# Mutations in a minibinder against RimM

A tryptophan near the C-terminus marks the site addressed here on RimM, a ribosome maturation factor from Gammaproteobacteria. Hydrophobic strand residues and acidic loops make up much of the remaining surface. All structures and outcomes come from computational prediction, with nothing measured in a laboratory.

Target sequence: MVADEILVGKISSVFGIKGWVKVFSYTQPREQIFNYTPWFLAKKDGGLKSIQVLDSRKQGKSLVARLEGIETRQQAEALIGAQIKIQRSQLPPLEPGEYYWHDLIGLKVEDLSHRSLGRIAEMMETGANDVMIVRDEGREMLIPWIRDQVVKKVDLAAGKVQVDWDPEY

Starting binder: SLLEVMRELEEEAKRGSEKAARLLRNLKIIWRAFRNGEPRRSRSPEEREERRRQFEEFLERSFREKLERIRRQ

Co-folded model of the target and the binder:
Amino acid sequence: MVADEILVGKISSVFGIKGWVKVFSYTQPREQIFNYTPWFLAKKDGGLKSIQVLDSRKQGKSLVARLEGIETRQQAEALIGAQIKIQRSQLPPLEPGEYYWHDLIGLKVEDLSHRSLGRIAEMMETGANDVMIVRDEGREMLIPWIRDQVVKKVDLAAGKVQVDWDPEY
Amino acid sequence: SLLEVMRELEEEAKRGSEKAARLLRNLKIIWRAFRNGEPRRSRSPEEREERRRQFEEFLERSFREKLERIRRQ
């Protein structure tokens, strides 16, 4: 994986006859994908093509976009399945309390008494709340990433995160 | 199954295992977060279902291993 690229969506199908495409967004909210211009579309040969989003809208439950240089249904059909990526530098500043997974991996995890539970080895998507996998000397603990209820403090500068979680060993 | 692991942890907790009680409490919290959270819309339905299945299997194996460790002690 190239560390500077972030997958944010894909071209899922075509819309109409004038080159519009349907977009499946991985962002939250899903319309946020339109704020990350230009897009970089992954070509079939593995190259990336920079492309501007010229227009976009919600169409029922779908997102549709008109892309630079794509004016016909045939041109749009050639893009079906393409991954939409952006550079990390295109990310907006995070809201207070939001963190990128890259910044969380490796942090020391402490309980409310400042006892070490280990370090974040992985973040895992469950379809709902994320889960951090915290490891210490071959043991592991799964701690749900629930702000305020479980995750009490995140201090990136000190390299620590504090959780309200019972030790399991 | 995950439900079997929960039942077995409950049995060990009823026998007085403090570790089993903590594991069961933690597992229930993870399970509720997994079941009650908003679905992540950034994934296709097929990808979400596969991740749910993979996570449930991982969770079962992780907590079964911990349960077996308690029973050996």

The binder has 73 residues, so higher numbers always denote the target, and lower ones denote the binder unless stated otherwise. In helix 2, N26, I29 and I30 rest against the tryptophan, W165. In helix 3, F55 and F58 cover a patch around M124, while R51 joins the loop residues R40 and R43 in salt bridges to E125. Each mutant is compared with the reference, the best design so far, beginning with this one.

(1) E47L underperforms in silico. E47, in helix 3, has no stable target contact, yet the mutant cannot be placed reliably. The contacts do not explain this result.

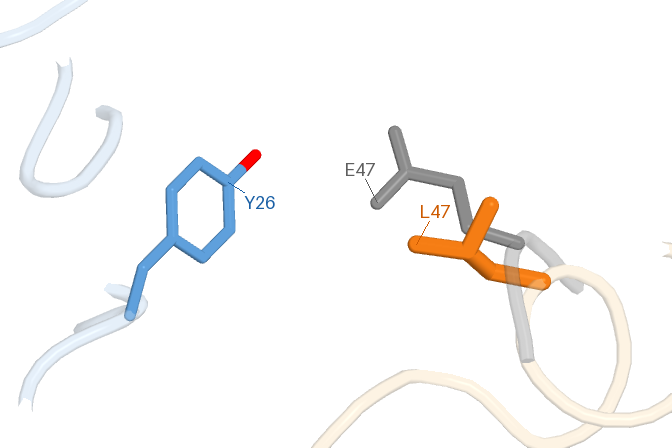
E47L overlaid on the reference pose near target Y26, with the old side chain gray, the new one orange and target residues blue. The close-ups each come from a single predicted structure, whose polar contacts are dashed; the text counts only contacts that most of the models share.

(2) With K19I, R22P and E47K, predicted affinity decreases sharply. Of the original residues, only R22 engages the target, hydrogen-bonding to the P167 backbone, and the mutant's binding mode is uncertain. Proline cannot supply that bond and may distort helix 2, although its effect is not isolated.

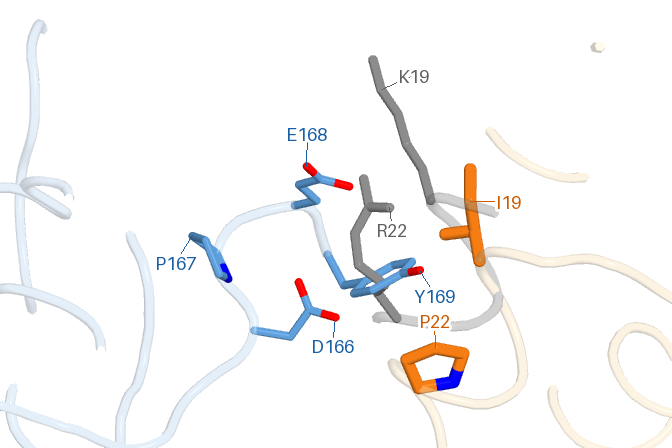
R22P and K19I beside target D166, P167, E168 and Y169.

(3) L59M is less likely to bind, by the model. L59 in helix 3 only grazes L142, and methionine yields no dependable complex. The branched leucine may support the binder's own packing better than a flexible chain does.

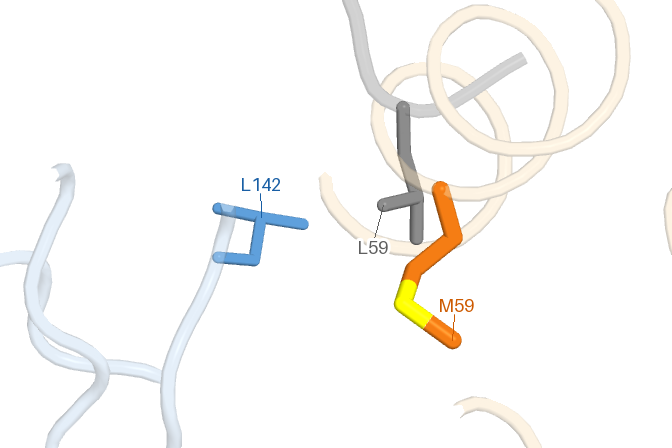
L59M next to target L142.

(4) F58I is expected to reduce affinity greatly. The helix 3 phenylalanine lies against M124, I133 and L142, whereas the mutant has no settled position. Isoleucine, shorter and branched near the backbone, may fit this patch or the helix poorly.

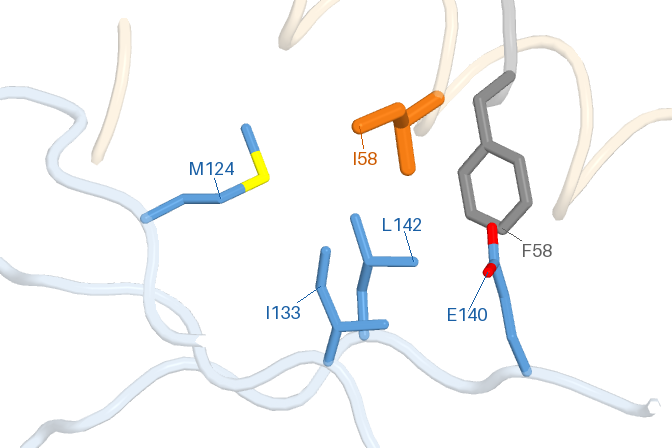
F58I with target M124, I133, E140 and L142.

(5) With A33R, the modelled interface deteriorates severely. A33 in helix 2 nestles against N129 and I146, and no credible arrangement emerges with arginine. The space probably cannot hold a long, charged side chain.

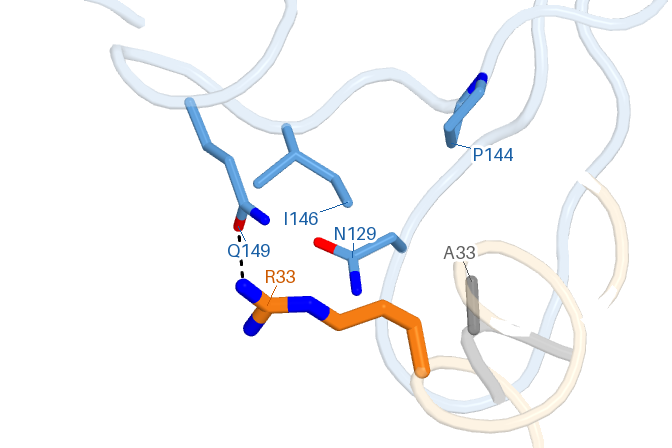
A33R among target N129, P144, I146 and Q149.

(6) E38Y underperforms by a wide margin in silico. This loop glutamate merely brushes G127 and A128, and tyrosine leaves the complex ill defined. Such faint contacts offer little explanation.

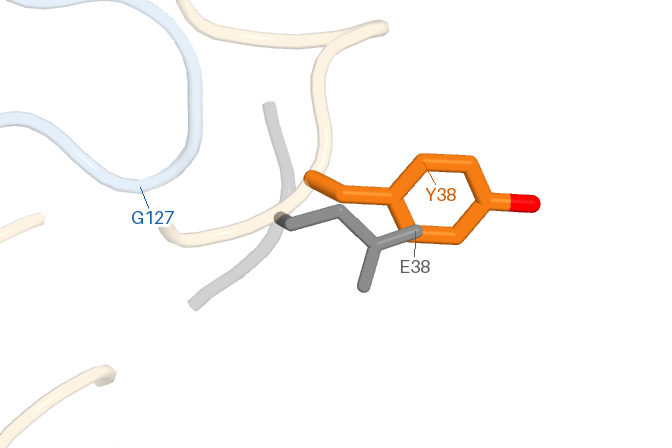
E38Y near target G127.

(7) With F63Y, predicted affinity increases. The helix 3 phenylalanine scarcely reaches E168, but tyrosine hydrogen-bonds to it, and F55 gains contact with L142. The added hydroxyl plausibly gives the carboxylate a partner while preserving the ring's packing. This mutant becomes the reference.

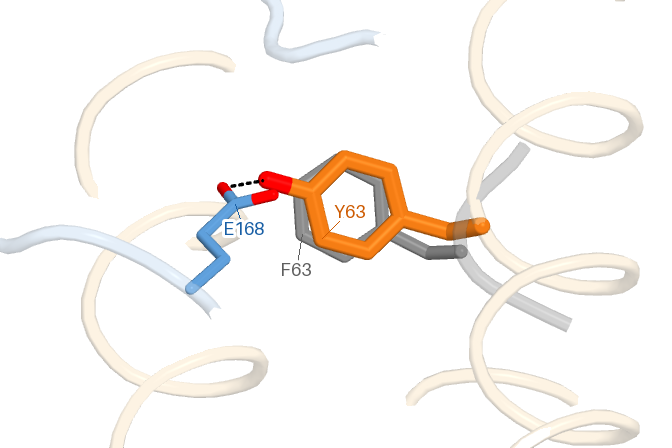
F63Y beside target E168.

(8) L59E is far less likely to bind, by the model. Leucine sits at the margin of L142, and the glutamate mutant cannot be positioned with confidence. As with methionine, leucine's fit may be lost, and a charge in nonpolar surroundings could add to the cost.

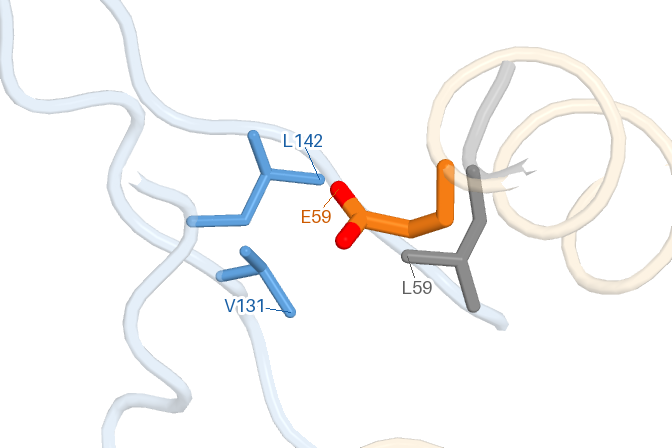
L59E overlaid on the reference pose, with target V131 and L142.

(9) F34Q outperforms the reference in silico and is carried forward. Glutamine keeps this helix 2 position against T126 and adds backbone-to-backbone hydrogen bonds with G127 and A128. A33 gains backbone bonding to N129 and contact with P144, although I30 leaves P144 and R40 leaves E125. Removing the bulky ring may let the helix settle closer to the target loop.

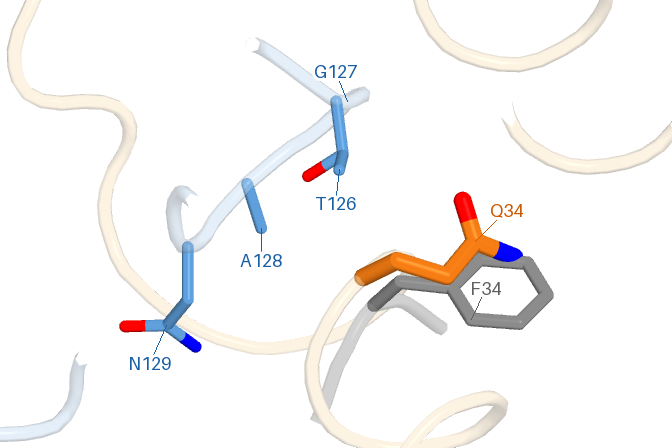
F34Q with target T126, G127, A128 and N129.

(10) S62N is expected to reduce affinity. Both side chains hydrogen-bond from helix 3 to E140, but asparagine also meets L142, which F55 no longer does. The larger residue may disturb the neighbouring packing, outweighing the restored contacts of R22 with P167 and I30 with P144.

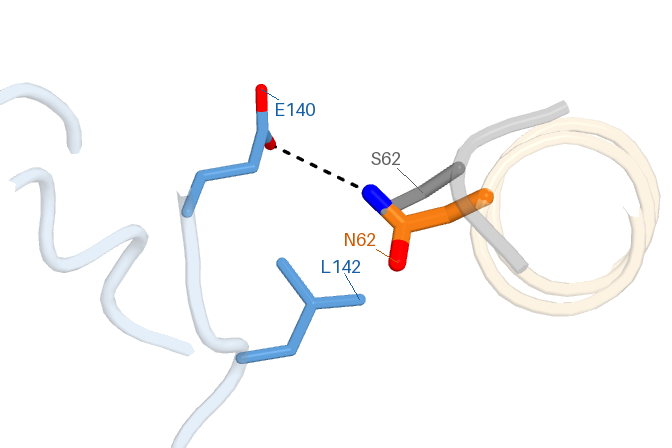
S62N beside target E140 and L142.

(11) The modelled interface deteriorates markedly with R40K, L59M and S62V. Where R40 only skims E98 and D130, lysine contacts E125 and forms a salt bridge with D130. M59 remains peripheral to L142, and V62 trades the E140 hydrogen bond for L142 packing. Backbone bonds from Q34 to G127 and N36 to N129 disappear, as does R41's contact with W101. The lost hydrogen bonds may dominate, but no single mutation can be blamed.

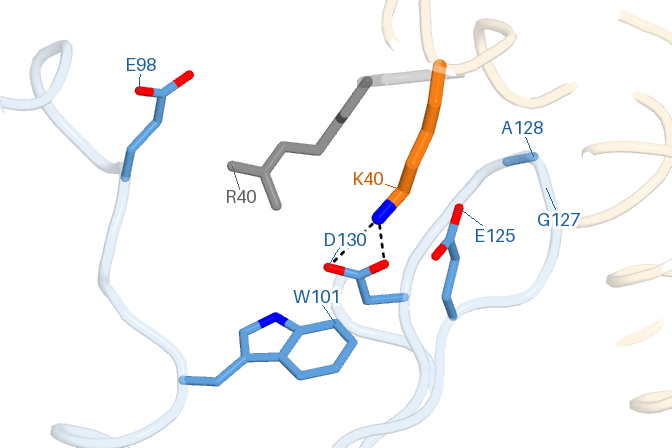
R40K with target E98, W101, E125 and D130.

(12) R22F strongly underperforms in silico. Arginine lies at the fringe of P167 and E168, whereas phenylalanine leans on D166. Further along helix 2, A33 and Q34 lose their backbone pairing with N129 and G127, and P144 contacts I30 instead of A33. A nonpolar ring probably suits this acidic edge poorly and may shift the helix.

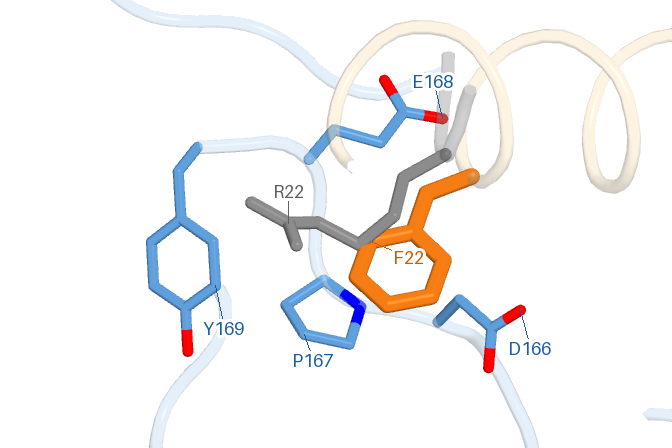
R22F beside target D166, P167, E168 and Y169.

(13) Predicted affinity decreases with Q34V, R41P and F55A. V34 still meets T126 but lacks the backbone bonds to G127 and A128. In the loop, P41 gives up arginine's D130 salt bridge and its packing against target Q28, W101 and E125. A55 retains M124 and T126 but falls short of V131 and L142. Any of these losses could outweigh the bonds R22 gains to D166 and P167.

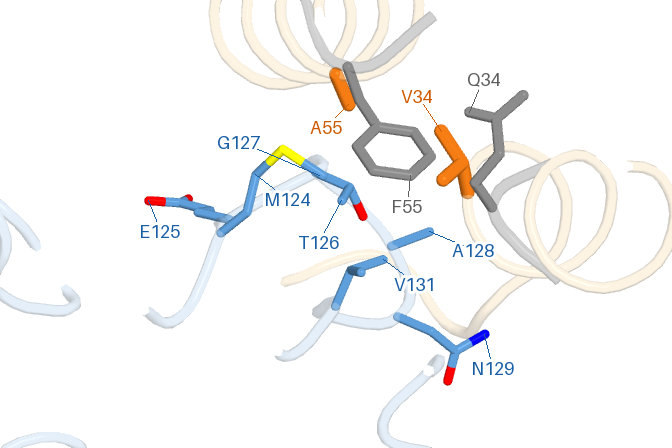
F55A and Q34V with target M124 through N129 and V131.

(14) N26W is expected to reduce affinity substantially. N26 rests on W165 while hydrogen-bonding to E168 and the D166 backbone, and the mutant gives no trustworthy complex. Tryptophan is probably too large to reproduce this compact polar network.

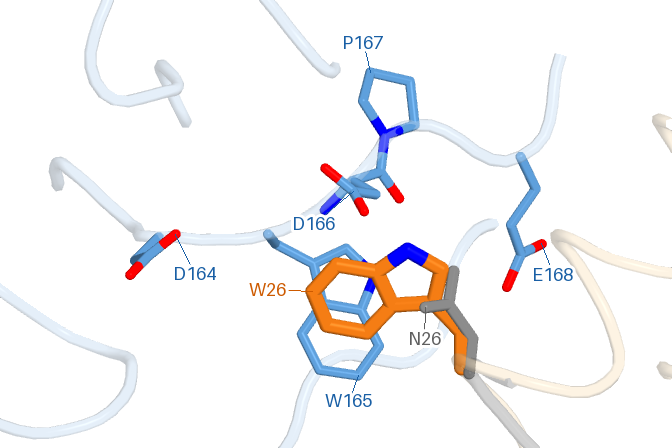
N26W overlaid on the reference pose, with target D164 through E168.

(15) R40Q is much less likely to bind, by the model. Contacts are faint either way: E98 and D130 for arginine, and E125, G127 and D130 for glutamine. A33 loses its N129 backbone pairing and P144 contact, while Q34 exchanges packing for a hydrogen bond at T126. Arginine's charge and reach may matter in this acidic region, although its direct contacts do not account for so large an effect.

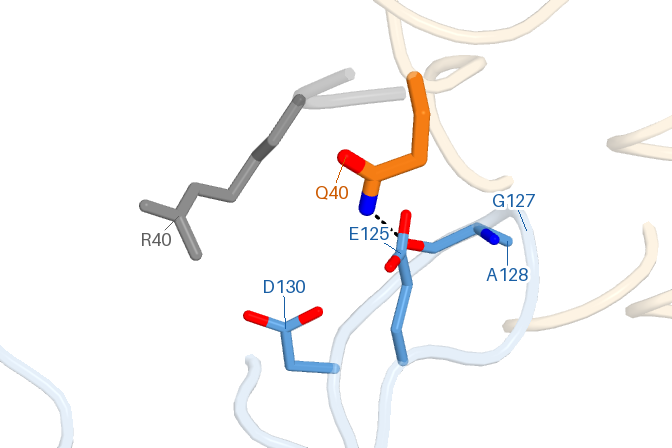
R40Q near target E125, G127, A128 and D130, with the reference binder overlaid on the mutant pose.

(16) With R22N, N26S and R35K, predicted affinity decreases steeply. S26 contacts Y169 in place of W165, D166 and E168. N22 settles against E168 and Y169, and K35 loses arginine's glancing contact with A128. R25 and I29 also meet Y169, and the salt bridge from R25 to D166 breaks. Helix 2 appears to sit differently, perhaps for lack of the N26 network, though the three effects cannot be separated.

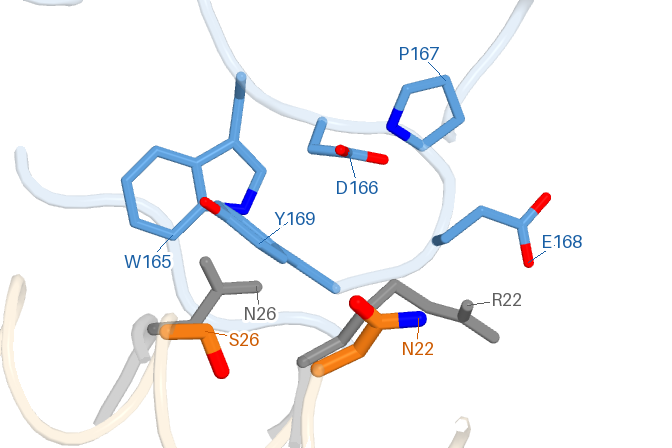
N26S and R22N with target W165 through Y169.

(17) The modelled interface improves with S42G, R51L and F58L, and all three enter the reference. In the loop, G42 drops a marginal contact with target Q28. L51 stays against E125 and T126 without the salt bridge, and L58 keeps M124 and L142 but not I133. R22 bonds to the P167 backbone, Q34 bonds to T126, and I30 swaps L142 for P144, while A33 loses its backbone bonds to N129. Leucine, branching further from the backbone, may suit position 58 better than isoleucine, but the gain cannot be assigned to one mutation.

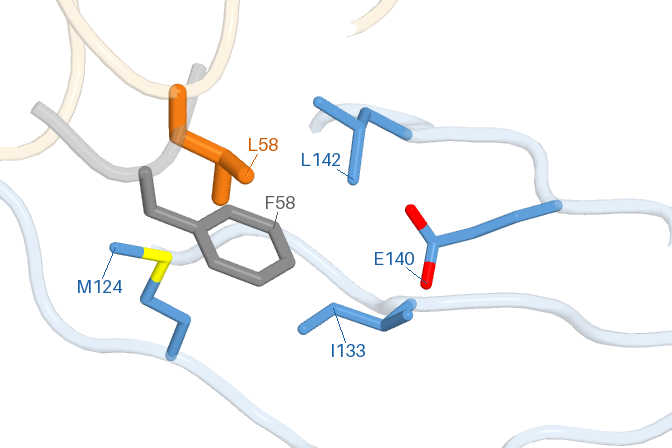
F58L with target M124, I133, E140 and L142.

(18) The mutant with N26I, R43H and F55V underperforms heavily in silico, and its placement is unresolved. Isoleucine cannot make the side-chain hydrogen bonds of N26, histidine is unlikely to sustain R43's salt bridge with E125, and valine offers less surface than F55 to M124, T126 and V131. Each could contribute.

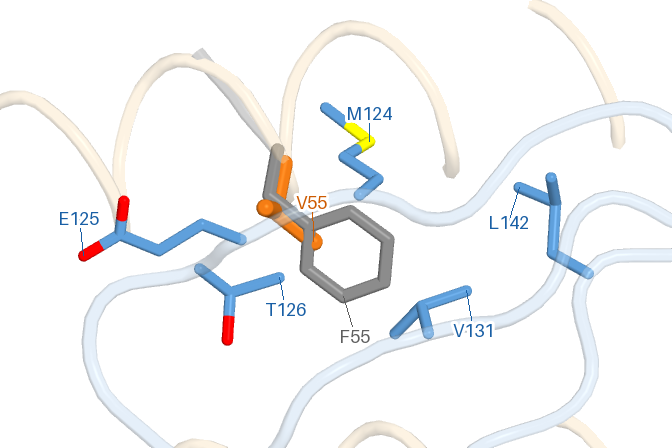
F55V overlaid on the reference pose, with target M124, E125, T126, V131 and L142.

The best design overall is mutant 17, carrying F34Q, S42G, R51L, F58L and F63Y. It far outperforms the starting binder in silico, and its interface is predicted with confidence.

Final binder: SLLEVMRELEEEAKRGSEKAARLLRNLKIIWRAQRNGEPRRGRSPEEREELRRQFEELLERSYREKLERIRRQ

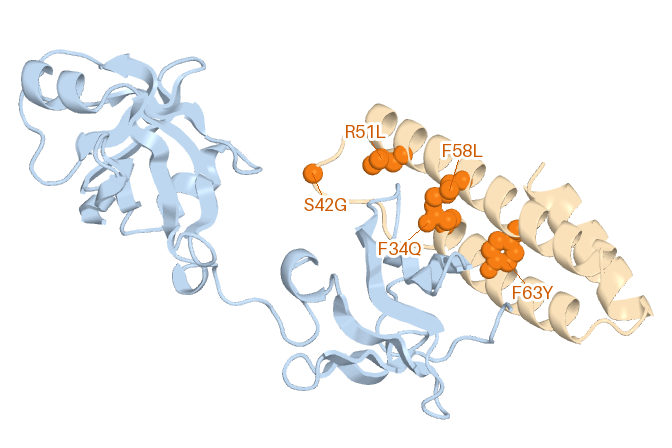
The final complex, with the target pale blue, the binder pale orange and side chains that differ from the start as orange spheres.

The predictions favor a binder with a hydrophobic centre and polar partners for the target's acidic loops. Around W165, they favor aliphatic residues at 29 and 30 and a compact, hydrogen-bonding asparagine at 26. Arginines at 22 and 25 engage P167 and D166, while a tyrosine at 63 and a lysine at 66 pair with E168. F55 and L58 cover the patch formed by M124, V131 and L142, with L51 alongside. For the target loop from E125 to D130, the preferred partners are a small alanine at 33, glutamine at 34 and arginines at 40 and 43, with R40 bridging to both acids in the final model.

The predictions disfavor bulky residues at 26 or 33, phenylalanine at 22, glutamine at 40, isoleucine at 58 and the replacements tried for L59 and S62. They also favor keeping E38 and E47, so a position with little target contact is not necessarily free to change.